Target, a putative isochorismatase from Pseudomonadota (possibly one domain of it): MLLTAAQSGLLIVDVQEKLAPVMSEPRRVLQNCGLLLRAAARLGVPALVSEQYPRGIGPTVVDLRQWIGPEAIAEKIHFSCADEPALLERLGAWNRPQLVVAGIEAHICVLQTALGLAARGFRPFVVADACASRQPSSEALAMDRLRQAGVAVVSTEMVLFEWLNRAGTPEFKELSPLIR

Starting design, a 68-residue minibinder: MKVTPEEFLKVFAEYFKEEEKRYKEENGNYPIDYYDIREEALEKAGAGDKQFWEFYRAMSKYAEKHLQ

The predicted pose of the binder on its target:
């Protein structure tokens, strides 16, 4: 199943000031999550950004906050966003069955969120190159488990080109140079 | 890197100005992503992941100063 902007919501998980620095490729996560948020804003895809215990772990990195309003940032204490009742209610209210999921850590909060969303009837798409863990082997195990569970594992470029759908539009001209 | 943070930030600022110019020339009326310019400038300044996070707040403040 291909993504469409009209059927999609975007969920960025826990890309916070004290977590991002210790990931195996932290710049990649910032760049790709920022690109997803920027594209979502341009294409009318609703977005939500989760924060795990931000008093202890810090706020979402400024690189991502520039593309969203503060109302789109939500706290949680569960590892899975799907187990946080307020977050789940907001995701459901979008009426968007395709949930593009990215963030930190791939094998903990991202994995549990994607599997929890799938169990609740959403169609999660996990953006592998916009996810990170402290260890690359944990990222690989997370993606393998997601694939075995039937969760789509995609790249940032796949998401953006599927949302854009066709060349030659104003939005394609604005967003496609950022991918190359 | 064996330079002081102040010396590094001066080199970073010079690359930031160069990347800003290139970005504007390549993207015309497209909204400028000053955090993307920060990343390009940092890469050209030769900083690894340790230096990136060591100077993250200073470099982010620099990029923030240029936001619309």
């Amino acid at each position: 199943m291909l993504l469409t902007a009209a059927q999609s919501g975007l969920l960025i998980v826990d890309v916070q000031e004290k977590l991002a620095p210790v990931m195996s490729e932290p710049r990649r996560v910032l760049q790709n999550c920022g690109l997803l948020l920027r594209a979502a804003a341009r294409l009318g895809v609703p977005a939500l950004v989760s924060e795990q215990y931000p008093r202890g772990i810090g706020p979402t990195v400024v690189d991502l906050r520039q593309w969203i309003g503060p109302e789109a940032i939500a706290e949680k204490i569960h590892f899975s966003c799907a187990d946080e009742p307020a977050l789940l209610e907001r995701l459901g209210a979008w009426n968007r069955p395709q949930l593009v999921v990215a963030g930190i850590e791939a094998h903990i909060c991202v994995l549990q969120t994607a599997l929890g969303l799938a169990a609740r009837g959403f169609r999660p798409f996990v953006v592998a190159d916009a996810c990170a863990s402290r260890q690359p082997s944990s990222e690989a195990l997370a993606m393998d488990r997601l694939r075995q569970a039937g969760v789509a594992v995609v790249s940032t470029e796949m998401v953006l080109f599927e949302w854009l759908n066709r060349a030659g539009t104003p939005e394609f001209k604005e967003l496609s140079p950022l991918i190359r | 890197m064996k330079v002081t943070p102040e010396e590094f930030l001066k080199v970073f600022a010079e690359y930031f100005k160069e990347e800003e110019k290139r970005y504007k020339e390549e993207n015309g009326n497209y909204p400028i992503d000053y955090y993307d310019i920060r990343e390009e400038a940092l890469e050209k300044a030769g900083a690894g992941d340790k230096q990136f996070w060591e100077f993250y707040r200073a470099m982010s403040k620099y990029a923030e100063k240029h936001l619309q």

The site on the target is mostly helical. It offers nonpolar side chains (A20, P21, P26, L30, V61, V62, W67) among charged and polar ones (E17, R27, Q31, R38, D63, R65, Q66, K173, E174). The binder faces it with its second and third helices and adjoining loops. All structures, and all judgments of whether binding rises, falls or holds, are computed rather than measured. Each variant is compared with the template, the best design up to that point.

## Variant 1

The mutations are Y to L at position 35, F to Y at 52 and Y to H at 56. Predicted affinity is diminished versus the template. Originally, binder Y35 rests against target V62 and Q66, F52 lies on target R27 and L30, and Y56 hydrogen-bonds to target D63 and the V62 backbone. The variant cannot be placed reliably, so its contacts are unknown.

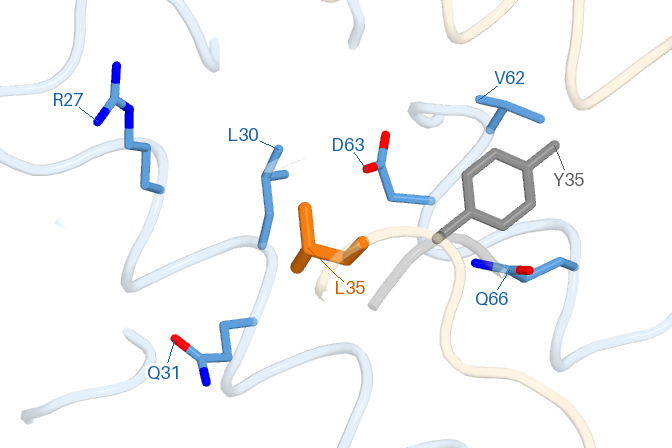
Y to L at position 35 near target L30, Q31, V62, D63 and Q66, with the old side chain gray, the new one orange and target residues blue. Dashes in these pictures mark polar contacts in a single prediction; a bond that most other predictions lack is treated as absent in the text.

## Variant 2

The mutation is A to Q at position 47. Judged against the template, the modelled hold on the target is looser. Binder A47, in a loop, only grazes target R27. No dependable binding geometry emerges with glutamine, and the contacts do not explain the loss.

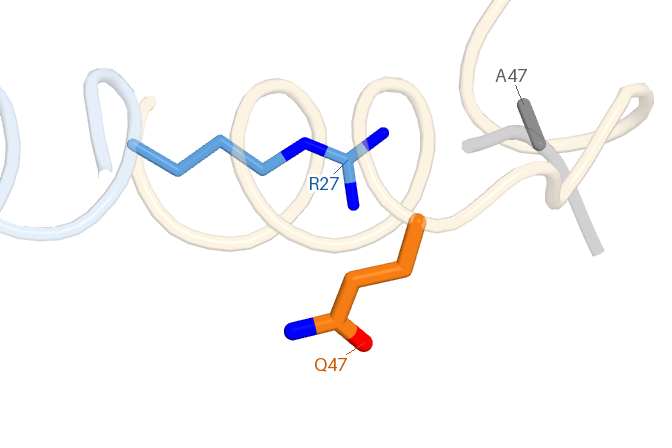
A to Q at position 47, laid onto the template's pose, beside target R27.

## Variant 3

When D to E at position 33, E to S at 39 and L to Y at 42 are introduced, the complex is predicted to be weaker. Binder D33 forms a salt bridge with target R38, hydrogen-bonds to Q66 and touches W67, while E39 and L42 merely brush target R27. A longer acid at 33 may fit poorly, but the variant's placement is uncertain and no mutation is isolated.

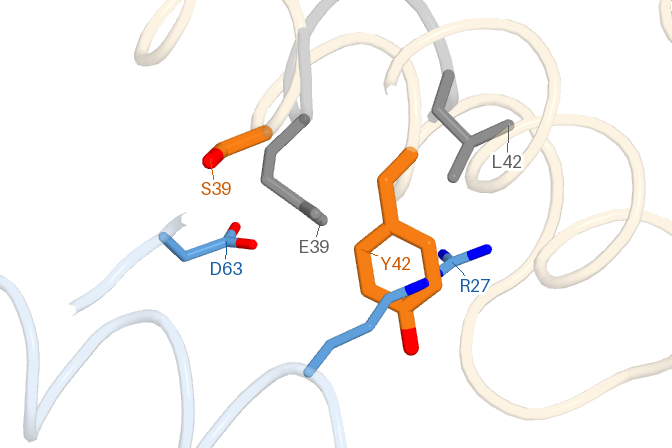
E to S at position 39 and L to Y at 42, laid onto the template's pose, near target R27 and D63.

## Variant 4

This variant has Y to H at position 35, R to E at 57 and E to R at 64. Its computed affinity falls below the template's. Binder Y35 contacts target V62 and Q66, E64 skims target V62, and R57 pairs with target E17. Charge reversal at 57 could turn that attraction into repulsion, though there is no trustworthy model of the complex to confirm it. The starting design remains the template.

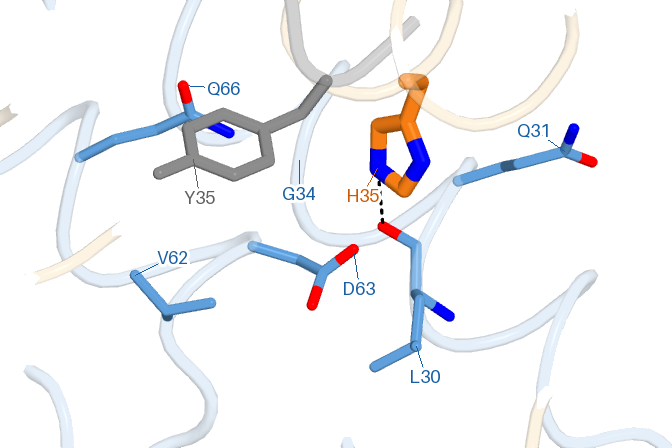
Y to H at position 35 among target L30, Q31, V62, D63 and Q66.

## Variant 5

The mutations are Y to L at positions 34 and 35 and F to Y at 52. The predicted hold on the target is firmer than the template's. Binder Y34 had no stable contact, but L34 takes over target V62 and Q66 and makes a backbone hydrogen bond to Q66. L35 now sits against target L30, Q31 and D63, while Y52 keeps target R27 and leaves L30. Elsewhere, new contacts join binder I32 to target Q66, W53 to target V61 and Y56 to target E17.

The paired leucines may let the second helix cover more nonpolar surface. L35 and Y52 also appear in variant 1, so they are no guarantee of a gain. All three mutations are carried forward.

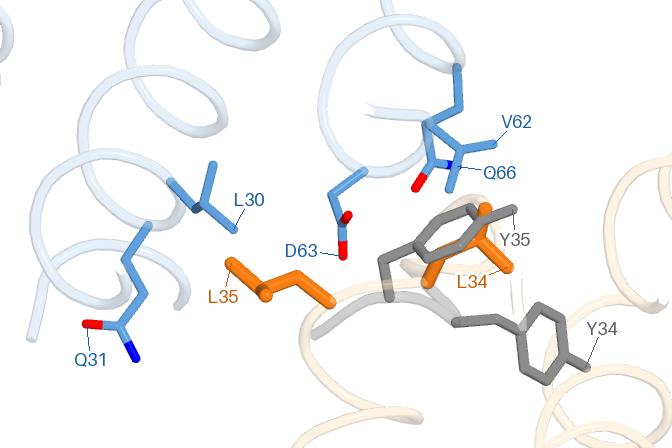
Y to L at positions 34 and 35, with target L30, Q31, V62, D63 and Q66.

## Variant 6

With G to E at position 48, the modelled complex is tighter. Neither residue at this binder loop position touches the target consistently, so contacts do not explain the gain. E48 joins the template.

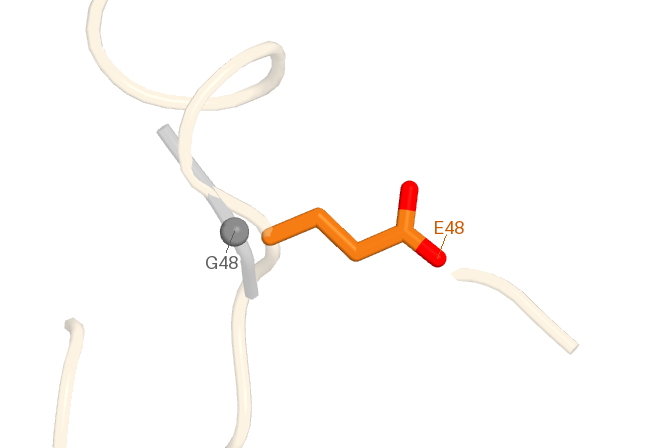
G to E at position 48, with no target residue near enough to draw.

## Variant 7

The mutation is E to A at position 39. Predicted affinity stays about level with the template's. Binder E39 now forms a salt bridge with target R27, which alanine hardly reaches. The ion pair seems dispensable, as surface pairs competing with water often are. The template keeps E39.

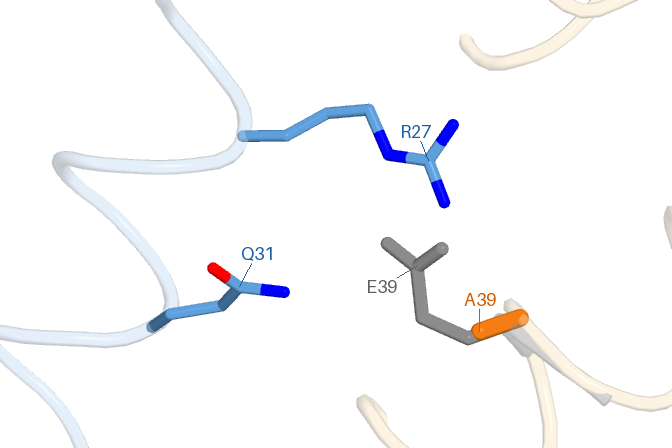
E to A at position 39, beside target R27 and Q31.

## Variant 8

The mutation is W to I at position 53. Judged against the template, the computed hold is far looser. Binder W53, in the third helix, spreads across target A20, P21, P26, L30 and V61. Isoleucine yields no reliable placement. It is hydrophobic too, so the patch probably needs the breadth of the indole ring.

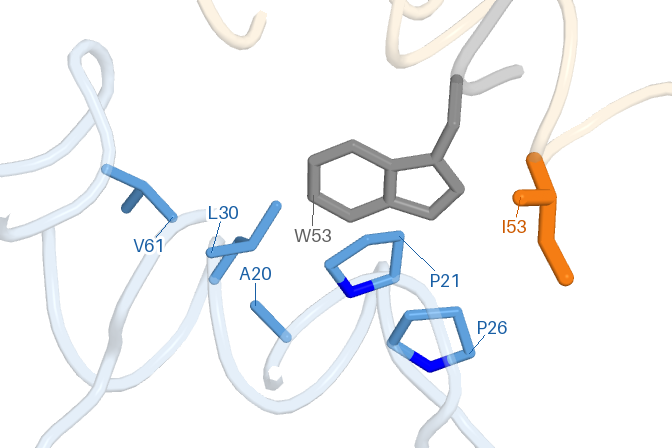
W to I at position 53, with target A20, P21, P26, L30 and V61.

## Variant 9

When D to N at position 33, W to S at 53 and M to Y at 59 are introduced, the predicted complex is weaker. Binder N33 stays on target W67 but, being neutral, loses the salt bridge to target R38. S53 only grazes target P21 and V22, and binder Y56 loses its hydrogen bonds to target E17 and V62. Binder Y59, unlike the marginal methionine, lies against target V62 and hydrogen-bonds to D63. This and other new contacts may explain why the drop is smaller than in variant 8.

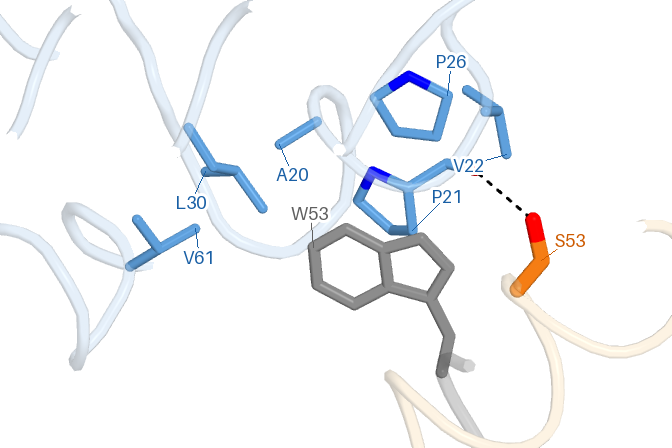
W to S at position 53, with target A20, P21, V22, P26, L30 and V61.

## Variant 10

This variant has P to I at position 31, L to V at 35 and E to A at 39. Expected affinity is greatly diminished versus the template. Binder I31 still meets target W67, and V35 still meets target L30, Q31 and D63, so the contacts reveal little. A39 gives up the bridge to target R27, which cost nothing evident in variant 7. Suspicion falls on the loss of proline's loop rigidity or on valine, which is shorter than leucine and less suited to a helix.

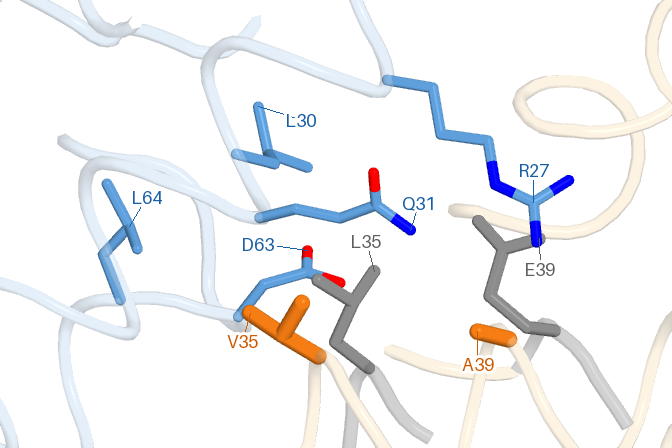
L to V at position 35 and E to A at 39, near target R27, L30, Q31 and D63.

## Variant 11

The mutations are Y to L at position 56, S to I at 60 and L to T at 67. The modelled hold is much looser than the template's. Binder Y56 lies along target E17, V61 and V62, hydrogen-bonding to E17 and the V62 backbone. Binder S60 touches target V62, and L67 has no regular partner. Leucine cannot make tyrosine's side-chain hydrogen bonds, and isoleucine might crowd V62, but the variant's position is too uncertain to tell.

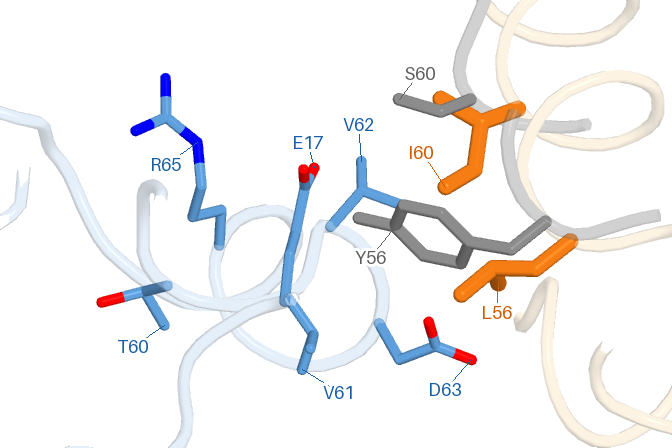
Y to L at position 56 and S to I at 60, near target E17, V61, V62 and D63.

## Variant 12

With I to R at position 32, Y to E at 52 and A to S at 63, the complex is expected to be weaker. Binder R32 preserves the backbone bond to target Q66, and S63, like alanine, scarcely reaches target V62. Binder E52 gains a salt bridge to target R27 as binder D49 loses its own. Binder W53 shifts toward target R27 and off A20 and V61, which may outweigh the new ion pair.

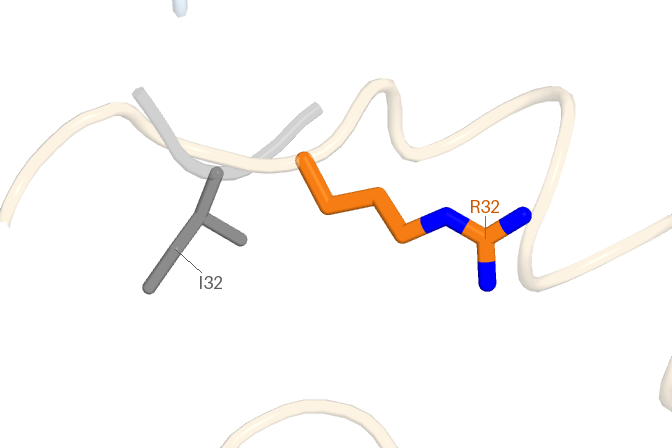
I to R at position 32, with no target residue close enough to show.

## Variant 13

This variant has L to Y at position 35, R to Y at 38 and Y to F at 52. Predicted affinity falls far below the template's. Binder Y35 retains leucine's partners, and F52 regains target L30. Binder Y38, however, loses the salt bridge to target D63 and finds no substitute. Binder W53 also leaves target V61, and Y56 leaves target E17. The lost bridge is a plausible cause, though it is not tested alone.

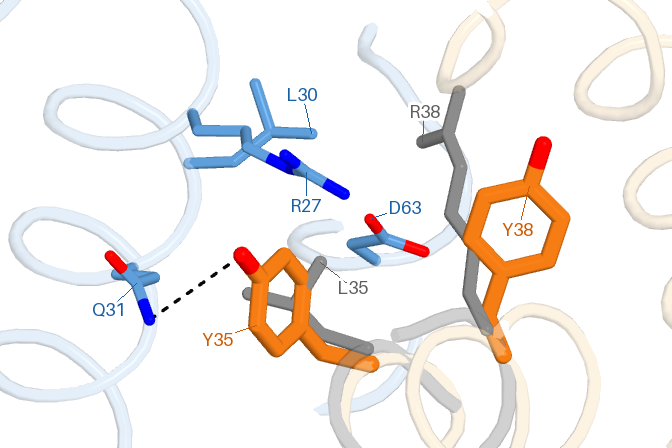
L to Y at position 35 and R to Y at 38, with target R27, L30, Q31 and D63.

## Variant 14

The mutations are N to K at position 29, I to P at 32 and Q to N at 68. Judged against the template, the predicted hold is firmer. Binder positions 29 and 68 show no persistent contact before or after, and P32 keeps the backbone bond to target Q66. Proline may stiffen the loop in its bound shape, but the contacts single out no cause. All three mutations enter the template.

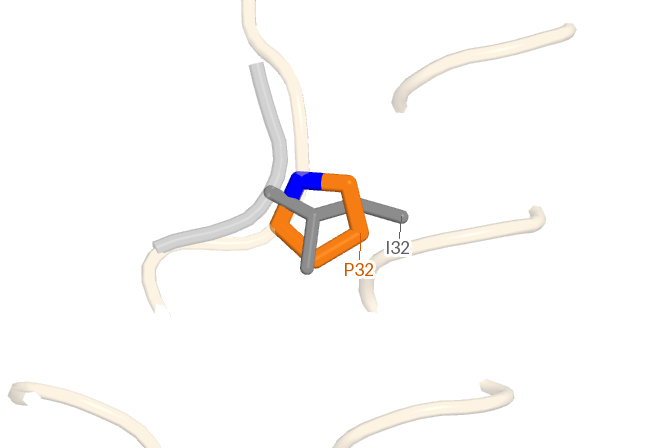
I to P at position 32, with no target residue within drawing range.

## Variant 15

When Y to H at position 56 is introduced, the computed complex is weaker. Binder H56 still touches target E17 and V61 but loses the hydrogen bonds to E17 and the V62 backbone. A new salt bridge from binder R57 to target E17 does not compensate. Histidine is probably too short to reach where tyrosine's hydroxyl does, consistent with variants 1 and 11.

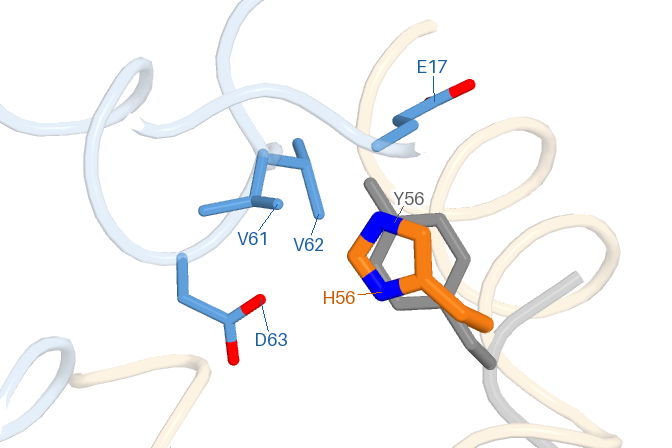
Y to H at position 56, with target E17, V61, V62 and D63.

## Variant 16

The mutation is F to L at position 55. Predicted affinity improves over the template. Neither side chain engages the target steadily, and binder D49 loses its salt bridge to target R27. The contacts do not account for the gain, which might arise from packing within the binder. L55 is kept.

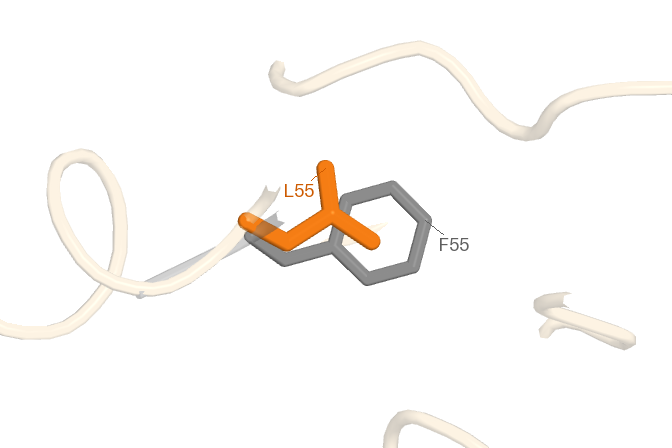
F to L at position 55, with no target residue nearby to draw.

## Resulting design

The best design overall is variant 16: MKVTPEEFLKVFAEYFKEEEKRYKEENGKYPPDLLDIREEALEKAGAEDKQYWELYRAMSKYAEKHLN

It combines the mutations of variants 5, 6, 14 and 16 and is predicted to bind far better than the start, with a confidently modelled interface. In this model, binder K29 and Y30 also reach target E174, and binder E64 pairs with target R65.

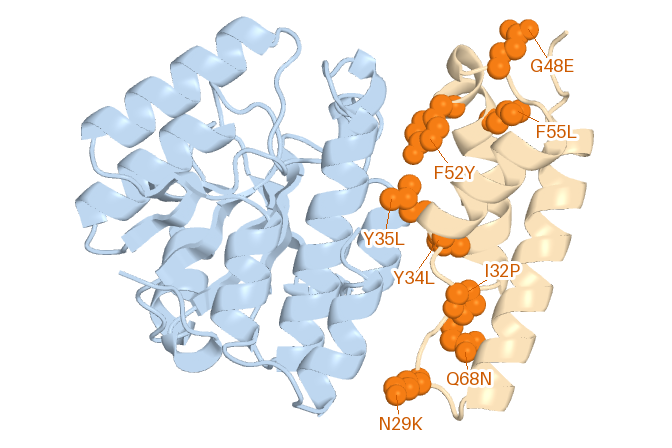
The whole final complex, with the target pale blue, the binder pale orange and side chains that differ from the start as orange spheres.

## What the target asks of a binder

The predictions favor two aromatic anchors on the binder's third helix, each supported by a single mutation. Tryptophan at 53 covers the target's nonpolar patch of A20, P21, P26, L30 and V61, and tyrosine at 56 hydrogen-bonds to target E17 and the V62 backbone.

On evidence from combined mutations, they also favor binder leucines at 34 and 35 over target V62, Q66, L30 and Q31, and prolines at 31 and 32 beside target W67 and Q66. The charges worth keeping appear to be binder D33, opposite target R38, and binder R38, opposite target D63. Salt bridges to target R27 seem optional. Away from direct contact, binder E48 and L55 each improve predicted binding.

The changes to avoid are smaller side chains at binder positions 53 and 56, glutamine at 47 and, more tentatively, loss of the charge at 33 or 38.